Interviewer: The target is a DUF2384 domain-containing protein from Deinococcus: MNAHAHSQQPQAPRADLARILETEDYSLENIEAVALSLGGRQGADHFLNKRFPELGGRTPEEAVNDGDGEGVMYFLLRF

The starting nanobody, numbered sequentially along its chain, is: QVQLVESGGGSVQAGGSLRLSCVASGDISSLRILGWFRQAPGKEREGVAALSILFGLTYYADSVKGRFTVSLDNAKNTVYLQMNSLKPEDTALYYCAAFRIILILEIVAEEVDYWGQGTQVTVSA

A model of the two together, with the target as the first chain:
Amino acid sequence: MNAHAHSQQPQAPRADLARILETEDYSLENIEAVALSLGGRQGADHFLNKRFPELGGRTPEEAVNDGDGEGVMYFLLRF
Amino acid sequence: QVQLVESGGGSVQAGGSLRLSCVASGDISSLRILGWFRQAPGKEREGVAALSILFGLTYYADSVKGRFTVSLDNAKNTVYLQMNSLKPEDTALYYCAAFRIILILEIVAEEVDYWGQGTQVTVSA
């Protein structure tokens, strides 16, 4: 139980992009994992909290909550 | 088809400041990195600063760290270069550059997809 009390070990989960695309699981969790893989913790936090005109002025989190997770993932990956 | 238009160049004495602007227009939704290069007379074009549009990450050449700041106004599609504590060796033609690639390890001209026309910065001793 060592990590609980003292740890800020940033272990960014590696995105399994092939599985995500194959299953079309565009949840916020998977979008965050991909963003972490591309931009680290700092870049992912920036991306998730920024409003983009390409998302209708929404943040990625807002767009996912509206059911547009596929659009967010394609924007992130430049489909 | 992206157009980049720089402005804000000029002449200034050493120790002064200038702010460059670059407005991006056209099919800009595909862009992922905006940045600045410069070319002094007789030298190769070199990377100065860049900003990841999606991630807000910044990169600076060692020669400008602590003096120059790159920033983005996404609503205006405008990238800025704030240049402080200017030195005569900063004299160059400054180019706006846009990249479609999502990540770079360093600012290299070979990865640039679109260039601006350039704006002259002259720093006198």

Designer: Every structure and binding outcome here is a computed prediction, not a measurement.

Interviewer: What does L105N do to affinity for the target?

Designer: It raises predicted affinity. Neither leucine nor asparagine at this CDR3 position touches the target consistently, so contacts don't explain the gain. A polar residue may simply suit the loop better. This becomes the reference, the design that the next mutation builds on.

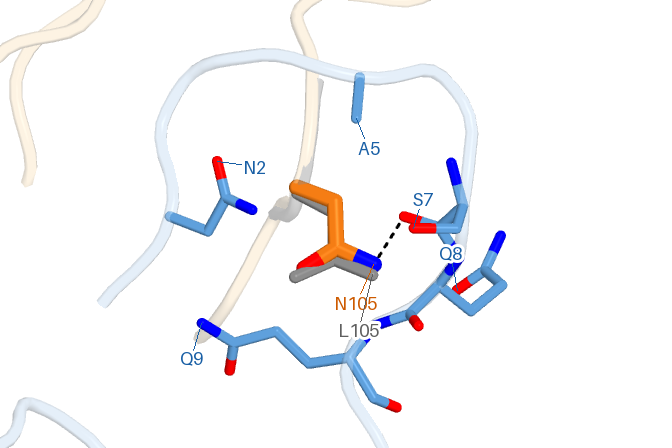
L105N near the target's Asn2, Ala5 and Gln8, with the old binder overlaid on the new pose, the old side chain gray, the new one orange and target residues blue. Here and below, any dashes link polar atoms that lie close in one sampled model; the text counts only contacts that most of the models share.

Interviewer: Should I prioritize R100Y?

Designer: Yes, predicted binding rises. In CDR3, Arg100 hydrogen-bonds through backbone to the target's Arg78, but also puts two positive charges close together. Tyrosine rests against Arg78 instead, and relief from repulsion probably outweighs the lost bond. The reference now includes R100Y.

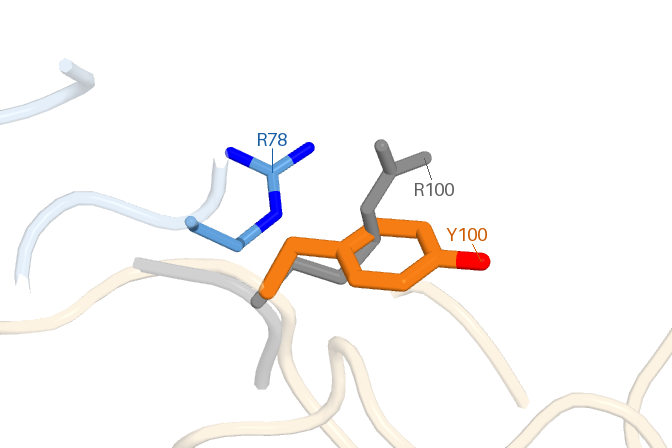
R100Y with the target's Arg78.

Interviewer: Should I expect L54D to leave binding intact, or change it?

Designer: Expect a change, much for the worse. Leu54 in CDR2 nestles among the target's Phe47, Phe52, Phe75 and Leu76. With aspartate, no reliable bound arrangement emerges, plausibly because burying a charge among oily residues is costly. Leucine stays.

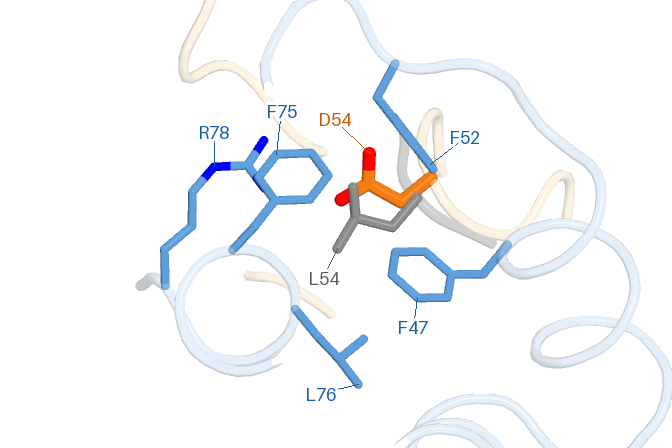
L54D with the target's Phe47, Phe52, Phe75 and Leu76.

Interviewer: What's the likely effect of I102V?

Designer: Likely a loss in binding. Ile102 in CDR3 leans on the target's Leu38, whereas valine, one carbon smaller, only grazes it. That reach seems to matter, so isoleucine stays.

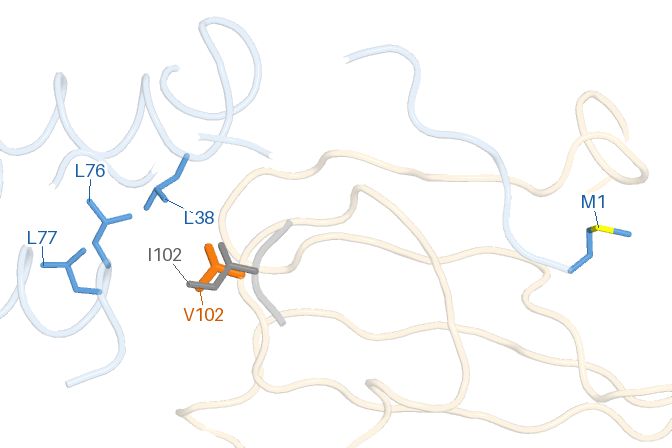
I102V with the target's Leu38, Leu76 and Leu77.

Interviewer: How would binding shift with F55W?

Designer: It would likely weaken sharply. Phe55 in CDR2 lies against the target's Leu38, Gly39, Gly43, Phe47 and Leu76, where the helical glycines presumably leave a shallow seat for a ring. Tryptophan yields no dependable pose and may be too bulky. It is dropped.

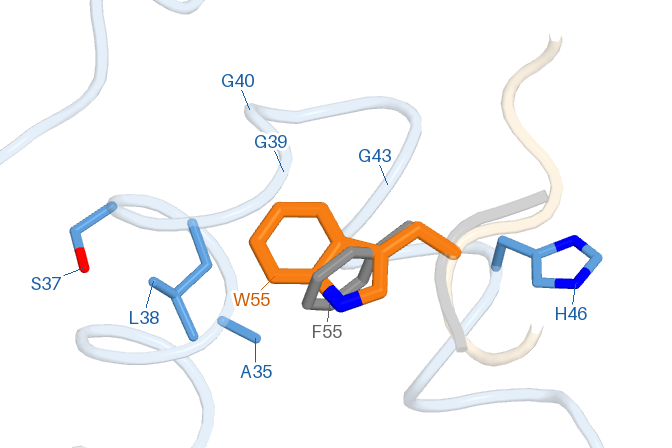
F55W overlaid on the earlier pose, with the target's Leu38, Gly39 and Gly43.

Interviewer: Does E111S leave affinity intact?

Designer: No, predicted affinity drops. Neither residue at this CDR3 position holds a contact with the target. The binder's framework Asn74 gains a contact with the target's Lys50, but that doesn't account for a loss. Glutamate stays.

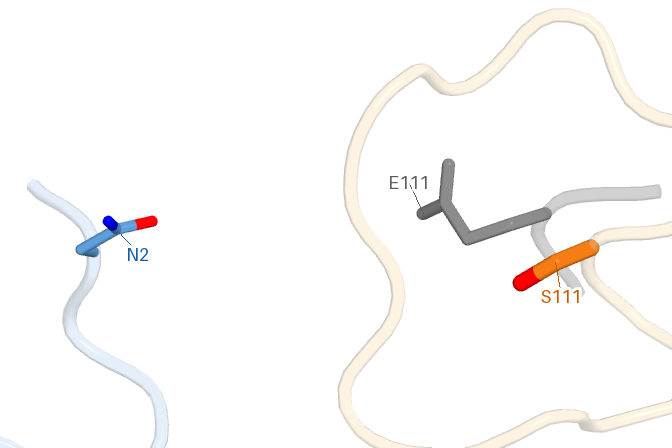
E111S with the target's Asn2.

Interviewer: What does S30Q do to affinity?

Designer: It raises it, by the prediction. Ser30 in CDR1 already touches the target's Arg78, and so does glutamine. The longer, uncharged side chain may cover that arginine better, though the contact partner is unchanged. S30Q joins the reference.

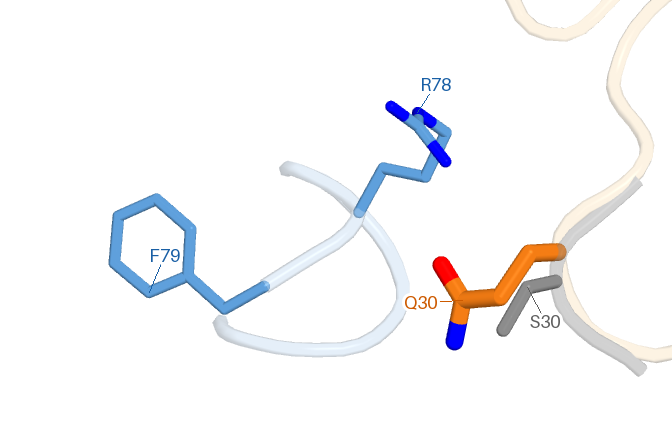
S30Q with the target's Arg78 and Phe79.

Interviewer: Is F99L one to prioritize?

Designer: No, predicted binding falls. Neither side chain at this CDR3 position engages the target steadily, yet the binder's Arg32 loses its packing against the target's Phe75, and Ile102 loses its contact with the target's Leu77. The ring may brace the loops from behind, so it stays.

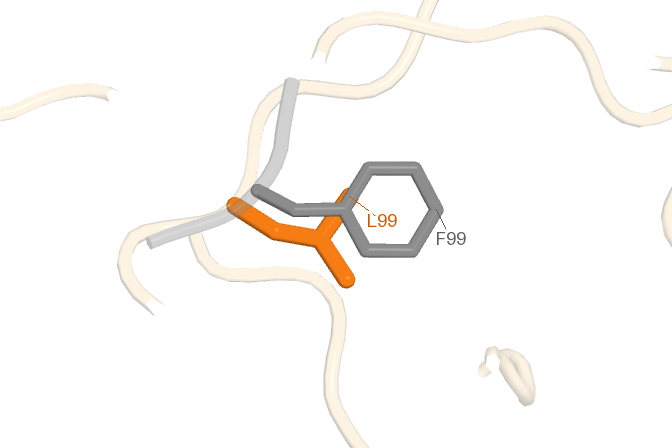
F99L, with no target residue close enough to be drawn.

Interviewer: Should I expect L57T to preserve binding, or change it?

Designer: Expect it to get far worse. Leu57 in CDR2 spans Gly39, Gln42 and Gly43 on a target helix, while threonine only brushes Gly39. Glycines have no side chain to offer, so the binder probably has to supply the reach. The reference is unchanged.

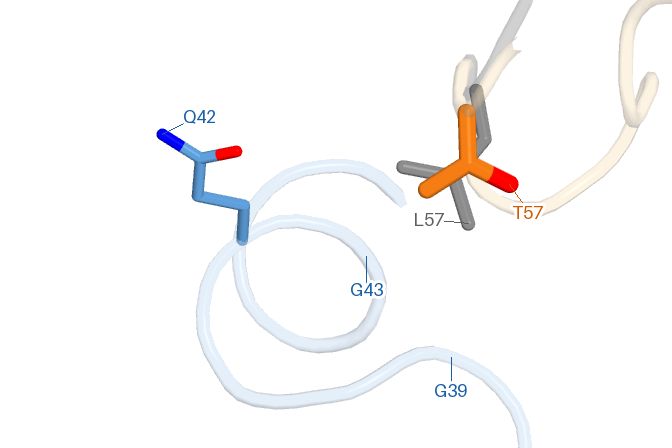
L57T with the target's Gly39, Gln42 and Gly43.

Interviewer: What's the likely effect of F55Y?

Designer: Likely a large loss in binding. Phenylalanine's fit against the target's Leu38, Phe47, Leu76 and helical glycines gives way to an uncertain pose. Tyrosine adds only a hydroxyl, which suggests the site lacks room or a polar partner for it. Phenylalanine stays.

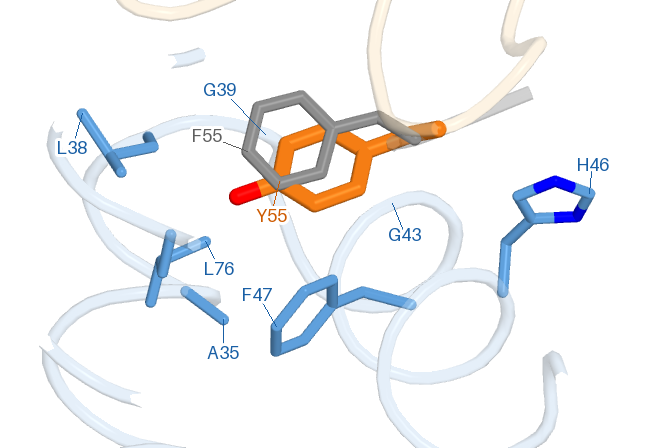
F55Y with the target's Leu38, Gly39, Gly43, Phe47 and Leu76.

Interviewer: And how would binding shift with F55D?

Designer: It would likely weaken greatly, again without a trustworthy pose, so it is discarded. Aspartate removes the ring and brings charge to the same nonpolar patch. Taken with tryptophan and tyrosine, this suggests the site selects for both size and hydrophobicity.

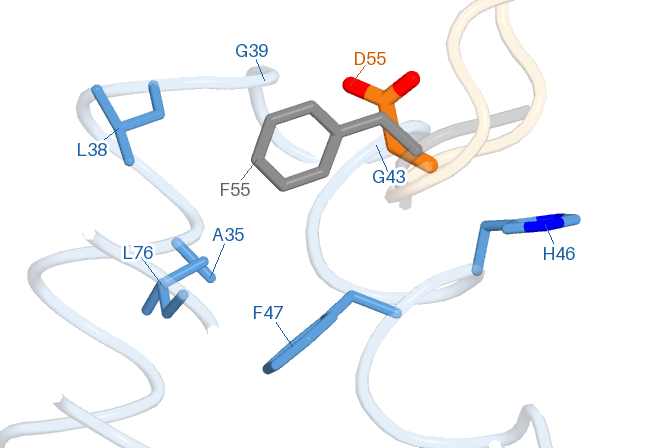
F55D overlaid on the earlier pose, with the target's Leu38, Phe47 and Leu76.

Interviewer: Does I53D leave affinity intact?

Designer: No, predicted affinity drops steeply. Ile53 in CDR2 makes a backbone hydrogen bond to the target's Lys50, and aspartate forms a salt bridge with it instead. The binder's Ile102 also picks up the target's Leu38. But the binder's Leu54 loses the target's Leu76, and Arg32 loses its packing on the target's Phe75. The ion pair apparently comes at the expense of more valuable packing, so isoleucine stays.

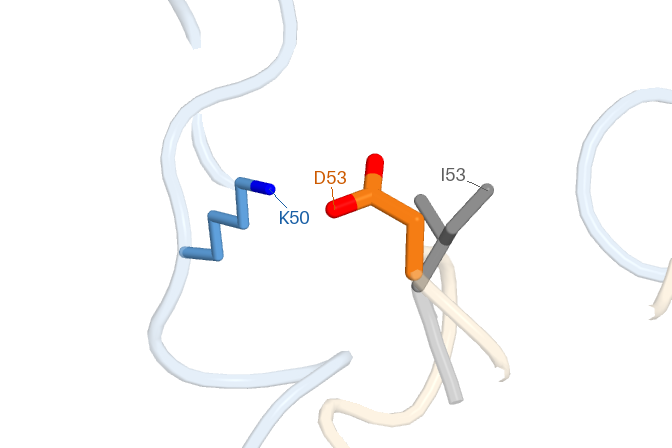
I53D with the target's Lys50.

Interviewer: What does N105D do to affinity?

Designer: It leaves predicted affinity about the same. Like asparagine, aspartate has no lasting target contact here, which fits a CDR3 position content with either small polar residue. The reference keeps asparagine.

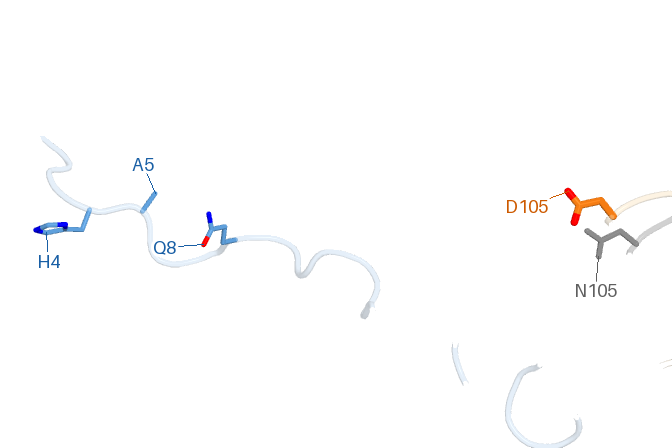
N105D with the target's His4, Ala5 and Gln8.

Interviewer: Should I prioritize L57A?

Designer: No, predicted binding falls a long way. Leucine covers the target's Gly39, Gln42 and Gly43, and with alanine the complex has no convincing pose. As with threonine, a shorter side chain probably leaves that helix face uncovered. Leucine stays.

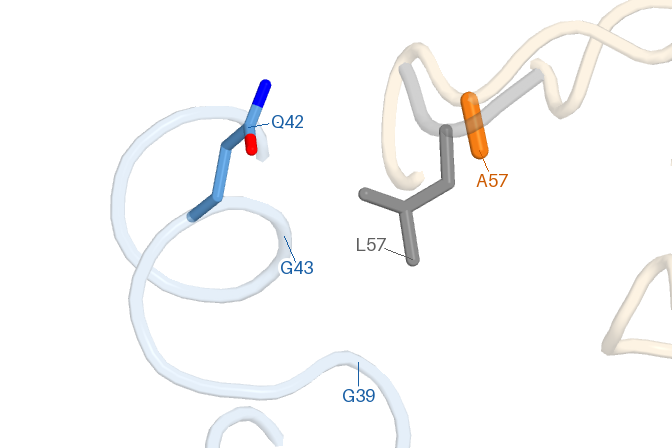
L57A with the target's Gly39, Gln42 and Gly43.

Interviewer: Should I expect L103G to change binding?

Designer: Yes, expect a change for the worse. Leu103 in CDR3 sits against the target's Leu38, and glycine loses that hydrophobic contact. It may also loosen the loop. The mutation isn't kept.

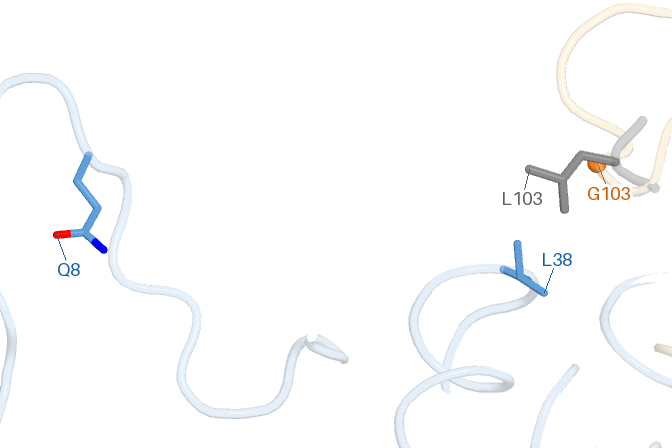
L103G with the target's Gln8 and Leu38.

Interviewer: What's the likely effect of V108I?

Designer: Likely no real change in binding. Neither residue at this CDR3 position stays in touch with the target, so the extra carbon presumably has nothing there to grip. Valine remains.

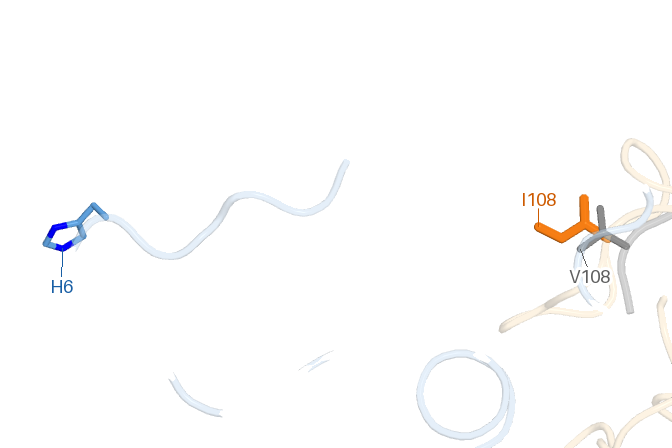
V108I with the target's His6.

Interviewer: How would binding shift with E111Q?

Designer: It would probably not shift, and glutamate stays. Neither residue makes a stable target contact. Since glutamine is tolerated and serine is not, length may matter more than charge here, perhaps for the shape of CDR3.

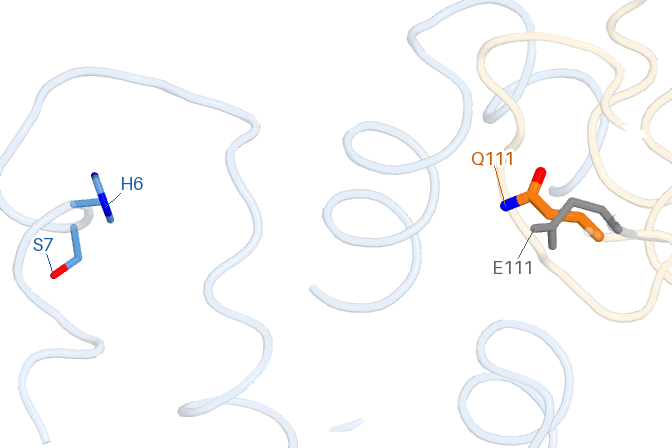
E111Q with the target's His6 and Ser7.

Interviewer: Which design comes out best overall?

Designer: The reference carrying L105N, R100Y and S30Q. It is predicted to bind far better than the start, with moderate confidence in the modelled interface.

Its sequence is: QVQLVESGGGSVQAGGSLRLSCVASGDISQLRILGWFRQAPGKEREGVAALSILFGLTYYADSVKGRFTVSLDNAKNTVYLQMNSLKPEDTALYYCAAFYIILINEIVAEEVDYWGQGTQVTVSA

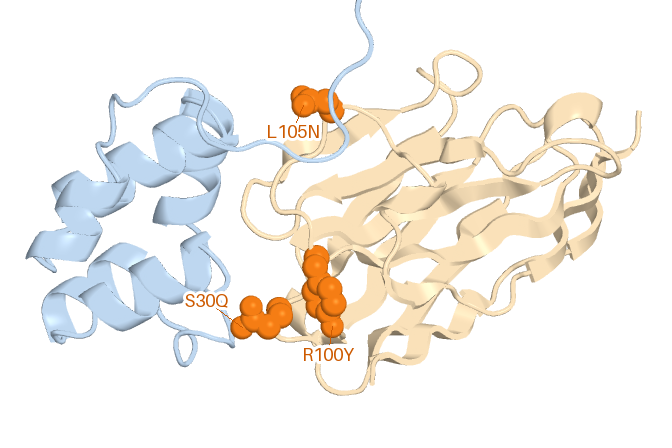
The whole final complex, with the target pale blue, the binder pale orange and the side chains that differ from the start as orange spheres.

Interviewer: What does this target want from a binder?

Designer: The predictions favor a closely fitted hydrophobic CDR2: Leu54 in the target's aromatic cluster, Phe55 against its helical glycines and neighboring nonpolar residues, and Leu57 reaching along the same helix. In CDR3, they favor full-sized aliphatic side chains, with Ile102 on the target's Leu77 and Leu103 on its Leu38.

Around the target's Arg78, they favor uncharged partners such as Tyr100 and Gln30. The binder's Arg32 also touches Arg78 and hydrogen-bonds to the backbone of the target's Phe75, but no step tests replacing it. Away from direct contact, they favor keeping Phe99, a small polar residue at binder position 105, and glutamate or glutamine at 111.

They argue against positive charge at binder position 100, aspartate at 53 to 55, a larger ring at 55, and shorter side chains at 57, 102 or 103. Even a new salt bridge is predicted to be a poor trade when hydrophobic packing is lost with it.